Side-chain swaps in a nanobody against a Mesorhizobium baseplate protein J-like domain-containing protein

The surface this nanobody covers is mostly helical, mixing alanines, aromatic rings and other nonpolar side chains with a few acidic ones. It belongs to the target, a baseplate protein J-like domain-containing protein from Mesorhizobium.

Target sequence, possibly a single domain: MKTHFMLEVRGFNAGETDIRDRLARDPILAADPQLAYVYEAVYEAVYDNPDGLKYCAVLCIGHADRVPAGSEDNRRAEEEKAAQERADNARSWILEMVNDLAYSAGYSPQQDWPNVERAVAYQVGVGAASLATPPGTLSAGLKNRRVEIVIAGVNVDVIDTYDDQKFVLGV

Starting nanobody: QVQLVESGGGLVQAGGSLRLSCAASGFTVRDYTMAWYRQAPGKEREWVAAIFSRRGSTKYADSVKGRFTISRDNAKNTVYLQMNSLKPEDTAVYYCYVVVGGKYWGQGTQVTVSA

Residues are numbered sequentially along each chain, without an antibody numbering scheme. All structures and outcomes here are computed predictions, plausible but untested by experiment. Each mutant is made from the best design so far and compared with it.

1. Problem: Binder Y97, in CDR3, hydrogen-bonds to the backbone of target D100 and rests against target Y103 and S104. Would the Y97R mutant be expected to improve on the starting design? Solution: No, it is a large predicted setback. The model cannot place this mutant reliably. A flexible, charged arginine probably cannot reproduce the way tyrosine lays a flat ring against the helix while bonding to it.

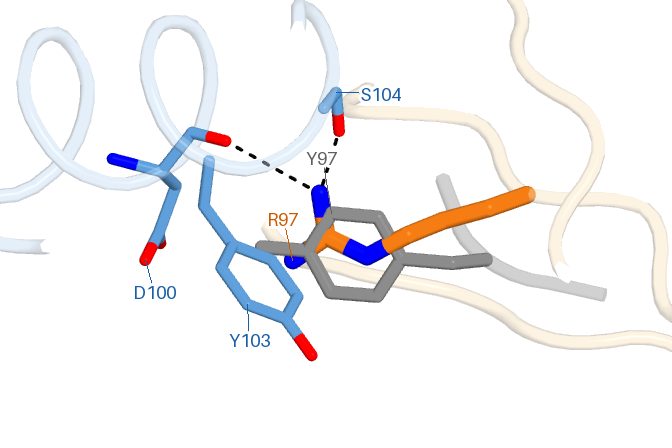
Y97R is shown with the old side chain in gray, the new one in orange, and target D100, Y103 and S104 in blue. Only one of the repeated predictions is pictured each time, with dashes for its possible hydrogen bonds; the discussion ignores those that don't recur across predictions.

2. Problem: Binder K59, in CDR2, hydrogen-bonds to the backbone of target A105. How does K59M rate as a change to predicted binding? Solution: Very harmful, most likely. No dependable binding arrangement emerges. Methionine has similar reach but lacks the amino group that lets lysine donate a hydrogen bond to a backbone carbonyl, which may explain the loss.

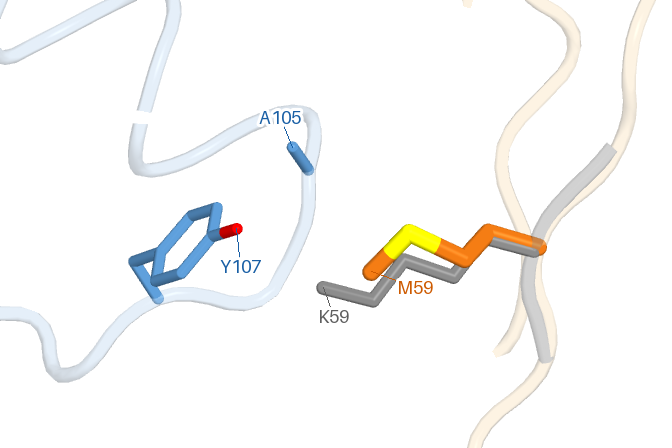
K59M is laid onto the earlier design's pose beside target A105 and Y107.

3. Problem: Binder A50, in CDR2, only grazes target S104 and A105. Is predicted binding increased, decreased or unchanged by A50I? Solution: Sharply decreased. The mutant's position on the target is uncertain. Light contact need not mean spare room, and a branched isoleucine may crowd the end of the target helix.

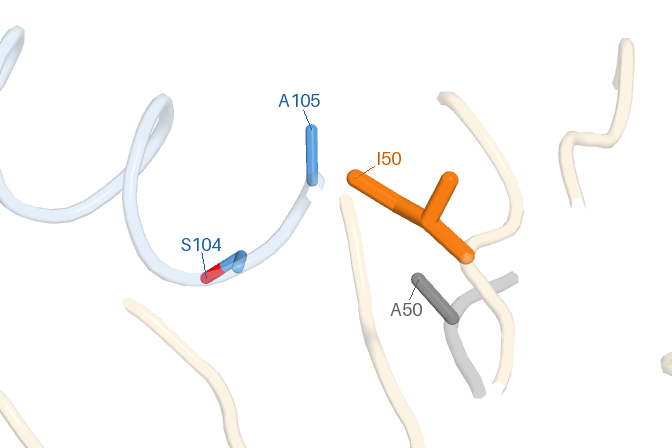
A50I is shown with target S104 and A105.

4. Problem: Binder R54, in CDR2, lies against target V158. Would the R54S mutant make a better binder? Solution: No, the model predicts a setback. Serine makes no lasting contact with the target. Binder W47 gains packing against target S104 and binder R55 gains a salt bridge to target D157, while binder V99 loses its packing against target M97. Serine seems too short to stand in for arginine, and the gains elsewhere do not appear to compensate.

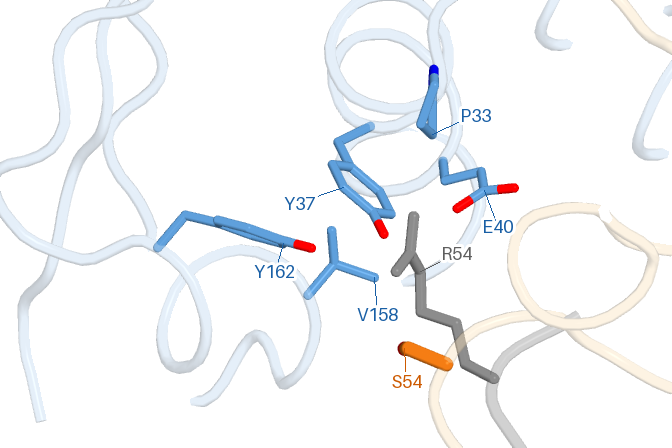
R54S is shown with target P33, Y37, E40, V158 and Y162.

5. Problem: The swap K59V replaces the binder lysine that bonds to the backbone of target A105. How does it rate for predicted binding? Solution: Very harmful, most likely. The model finds no convincing complex. Valine and methionine differ in shape, but neither side chain can donate a hydrogen bond, which suggests that lysine's charged tip is what matters.

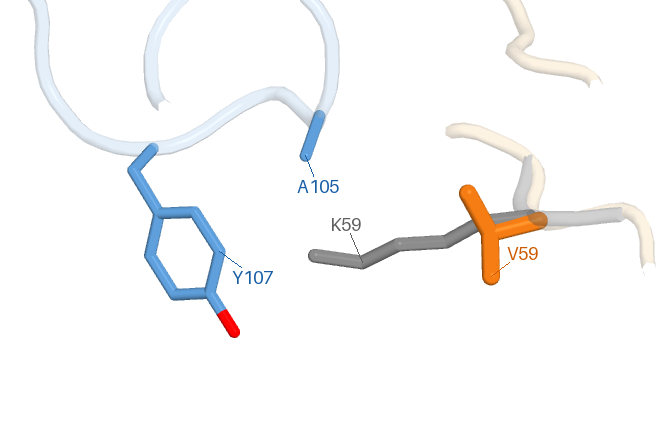
K59V is laid onto the earlier design's pose beside target A105 and Y107.

6. Problem: Binder G102, in CDR3, brushes target M97. Does G102R increase predicted binding, decrease it or leave it unchanged? Solution: It increases it, and the swap is carried forward. Arginine also only brushes M97, but the backbone of binder G101 gains a hydrogen bond to target W93. Meanwhile binder S53 loses its hydrogen bond to target E40, binder R55 its salt bridge to target D48, and binder V99 its packing against M97. Replacing a flexible glycine may settle the loop, though the contacts alone do not explain the gain.

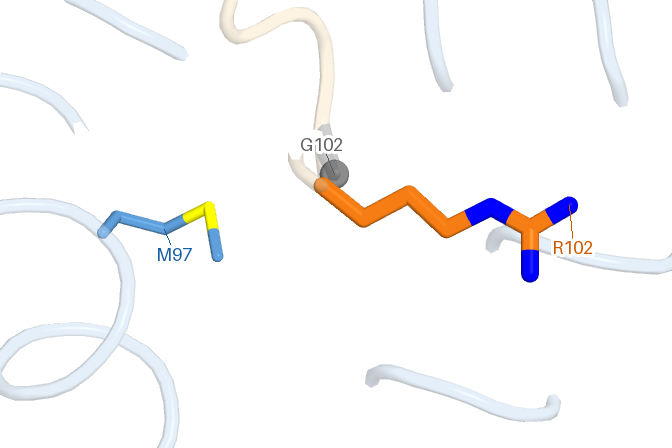
G102R is shown with target M97.

7. Problem: Binder A50 now makes only glancing contact with target S104. Would the A50T mutant improve on the best design so far? Solution: No, a large setback is predicted. Threonine hydrogen-bonds to the S104 backbone and presses against target A105, and binder S53 regains its bond to target E40. These added contacts do not account for the decline. As with isoleucine, a branched side chain may be too bulky here.

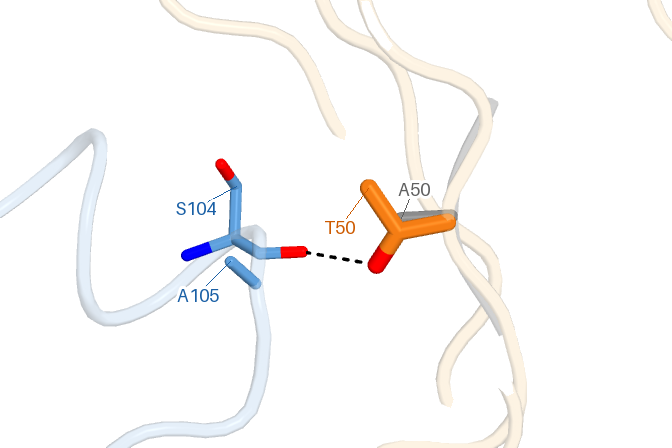
A50T is shown with target S104 and A105.

8. Problem: Binder R55, in CDR2, now just reaches target D157. How does R55K rate as a change to predicted binding? Solution: Beneficial, most likely, and it joins G102R in the best design so far. Lysine keeps the positive charge and the faint contact with D157, while binder S53 recovers its hydrogen bond to target E40. The slimmer tip may let CDR2 sit more comfortably, although A50T shows that recovering this bond does not guarantee a gain.

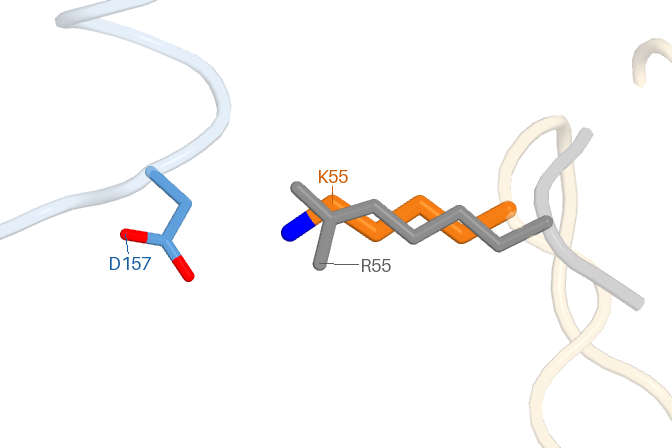
R55K is shown with target D157.

9. Problem: Binder A50 lightly touches target S104 and A105. Is predicted binding increased, decreased or unchanged by A50F? Solution: Greatly decreased. The ring packs against both residues, and binder Y32 gains a hydrogen bond to the backbone of target D32, but binder F52 loses its packing against A105. The new ring may displace its neighbour. With isoleucine, threonine and phenylalanine all faring badly, limited space is the simplest inference.

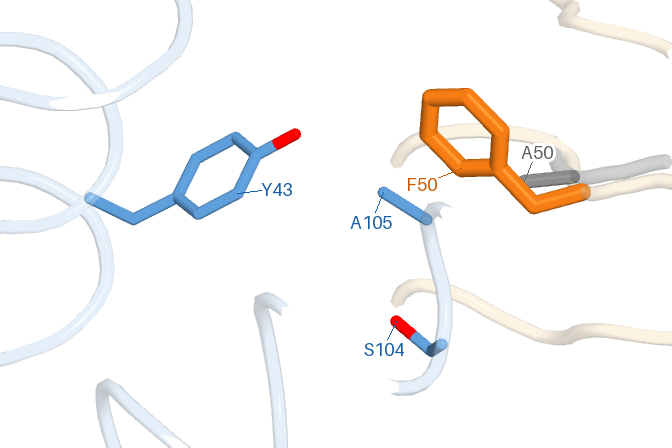
A50F is shown with target Y43, S104 and A105.

10. Problem: Binder D31, in CDR1, rests on target P33. Would adopting the D31S mutant improve predicted binding? Solution: No, it is a lateral change, and aspartate stays. Serine rests on P33 too, and binder R54 picks up packing against target V158. Contact with a nonpolar proline ring probably has little use for a negative charge.

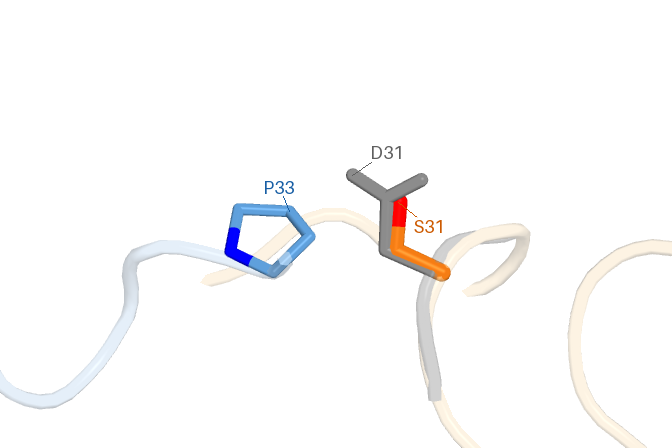
D31S is shown with target P33.

11. Problem: Binder A35, in CDR1, sits against target S104. How does A35S rate for predicted binding? Solution: Harmful, most likely. Serine keeps that contact and adds a hydrogen bond to the S104 backbone. A hydroxyl must give up its bonds to water on entering an interface, and the new bond may not repay that cost.

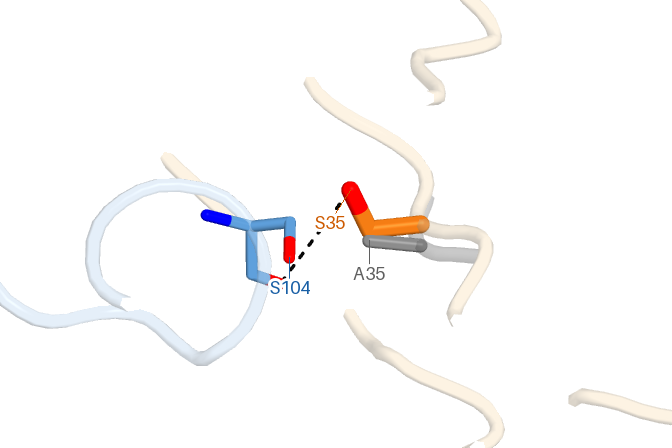
A35S is shown with target S104.

12. Problem: Binder R54 now lies along target Y37 and forms a salt bridge with target E40. Does R54T raise predicted binding, lower it or leave it unchanged? Solution: It lowers it greatly. Threonine has no consistent hold on the target. Like serine, it presumably lacks the length to reach this surface, and it has no charge to pair with the glutamate.

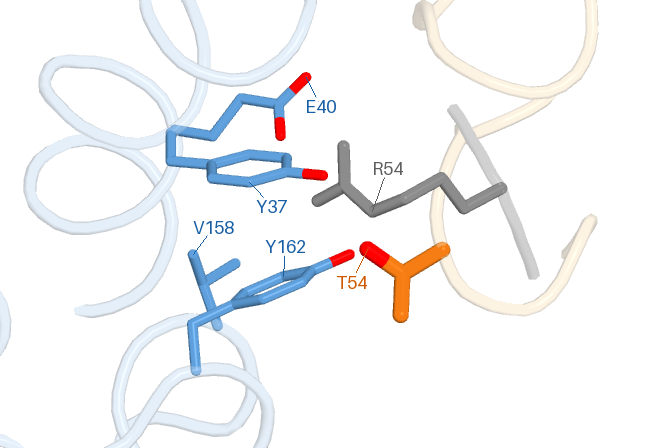
R54T is shown with target Y37, E40, V158 and Y162.

13. Problem: Binder Y32, in CDR1, hydrogen-bonds to the backbone of target A31. Would the Y32G mutant outdo the best design so far? Solution: No, it is a large computed setback. Glycine keeps no stable contact. In the binder's CDR3, V99 gains packing against target L101, the G101 backbone bonds to target Y39, and K103 forms a salt bridge with target D100. These gains apparently cannot replace the tyrosine, whose removal may also loosen CDR1.

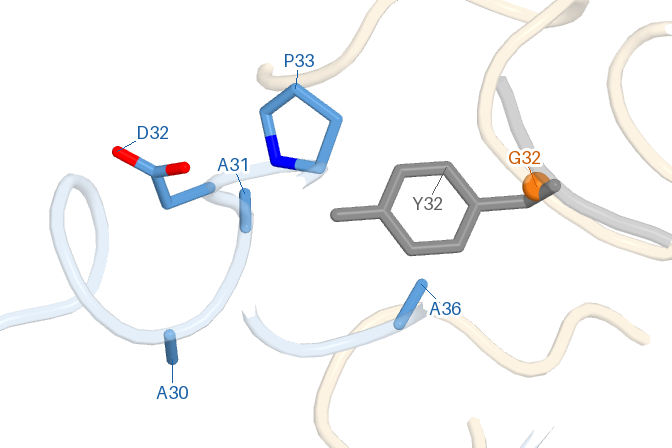
Y32G is shown with target A30, A31, D32, P33 and A36.

14. Problem: Binder G101, in CDR3, skims target A30, Y39, W93 and M97. How does G101M rate as a change to predicted binding? Solution: Very harmful, most likely. Methionine packs against target L23, A24 and A30, and the backbone of binder V100 gains a hydrogen bond to target Y39. The contacts give no clear cause, but accommodating so long a side chain may strain the loop.

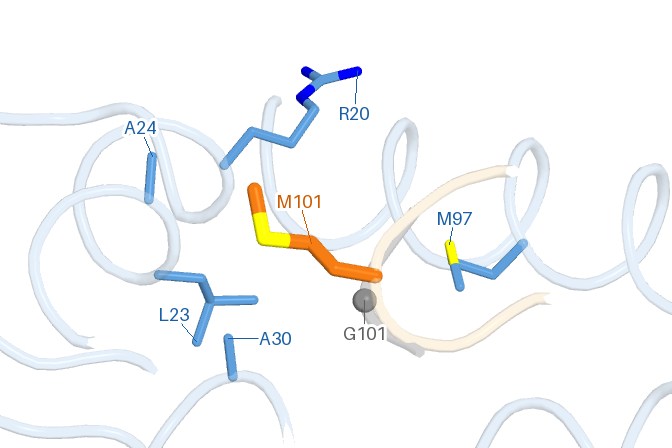
G101M is shown with target R20, L23, A24, A30 and M97.

15. Problem: The swap G101A replaces the same binder glycine, in faint contact with target A30, Y39, W93 and M97. Is predicted binding increased, decreased or unchanged? Solution: Increased, and the swap is kept. Alanine nestles against A30, and its backbone hydrogen-bonds to Y39 and W93. A methyl group probably fills a small gap and steadies the backbone, without demanding the room that methionine needs.

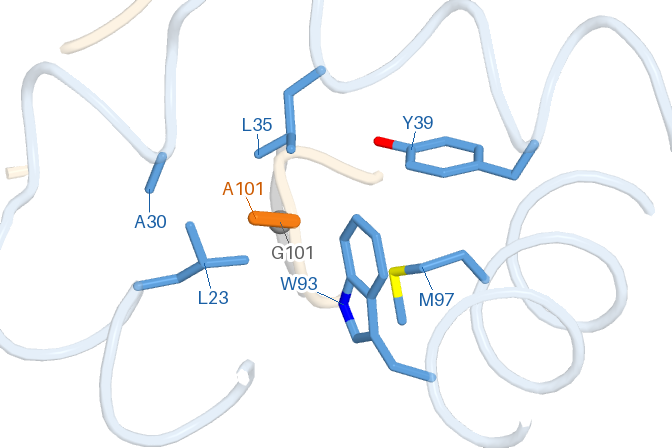
G101A is shown with target L23, A30, L35, Y39, W93 and M97.

16. Problem: Binder R54 still forms its salt bridge with target E40. Would moving to the R54Y mutant improve the design? Solution: No, the prediction is a large setback. The model settles on no trustworthy placement. Tyrosine is large but uncharged, so taken with serine and threonine it suggests that this position needs positive charge as well as reach.

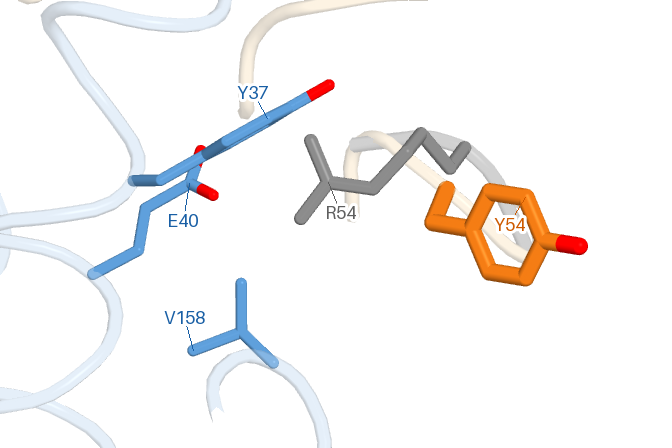
R54Y is laid onto the earlier design's pose beside target Y37, E40 and V158.

The best design overall carries R55K, G101A and G102R. It is predicted to bind far better than the starting nanobody, and its interface is modelled with confidence.

Final sequence: QVQLVESGGGLVQAGGSLRLSCAASGFTVRDYTMAWYRQAPGKEREWVAAIFSRKGSTKYADSVKGRFTISRDNAKNTVYLQMNSLKPEDTAVYYCYVVVARKYWGQGTQVTVSA

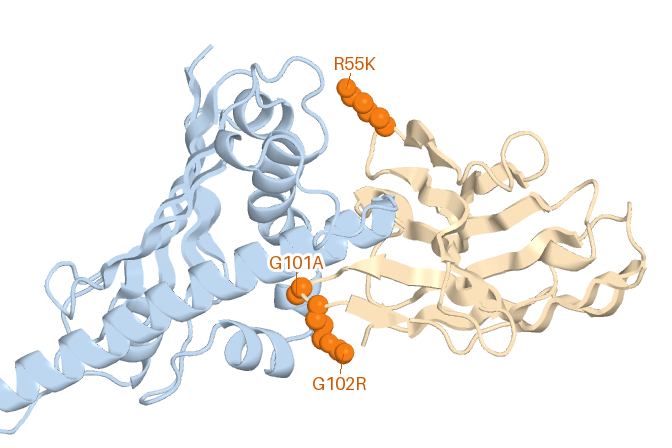
The whole final complex is shown with the target in pale blue, the binder in pale orange, and the side chains that differ from the start as orange spheres.

The predictions favor a binder that hydrogen-bonds to the target's backbone. Binder Y97, Y37, W47 and K59 do so at target D100, Y103, S104 and A105, respectively, while binder Y32 does so at target A31. The swaps support keeping tyrosine at binder positions 32 and 97 and lysine at 59. The binder's framework residues Y37 and W47 are untested, as is the packing supplied by its T33, F52, V99, V100 and K103.

Where the surfaces come close, the predictions favor alanine: at binder positions 35 and 50 against target S104, and at 101 against target A30. They also favor the binder's arginine at 54, facing target E40. Lysine at 55 and arginine at 102 seem to help indirectly, and position 31 accepts aspartate or serine. The changes to avoid are extra bulk at binder position 50, a long side chain at 101, a hydroxyl at 35 and an uncharged residue at 54 or 59. Several of these add contacts yet weaken predicted binding, so a new contact is not enough reason to keep a swap.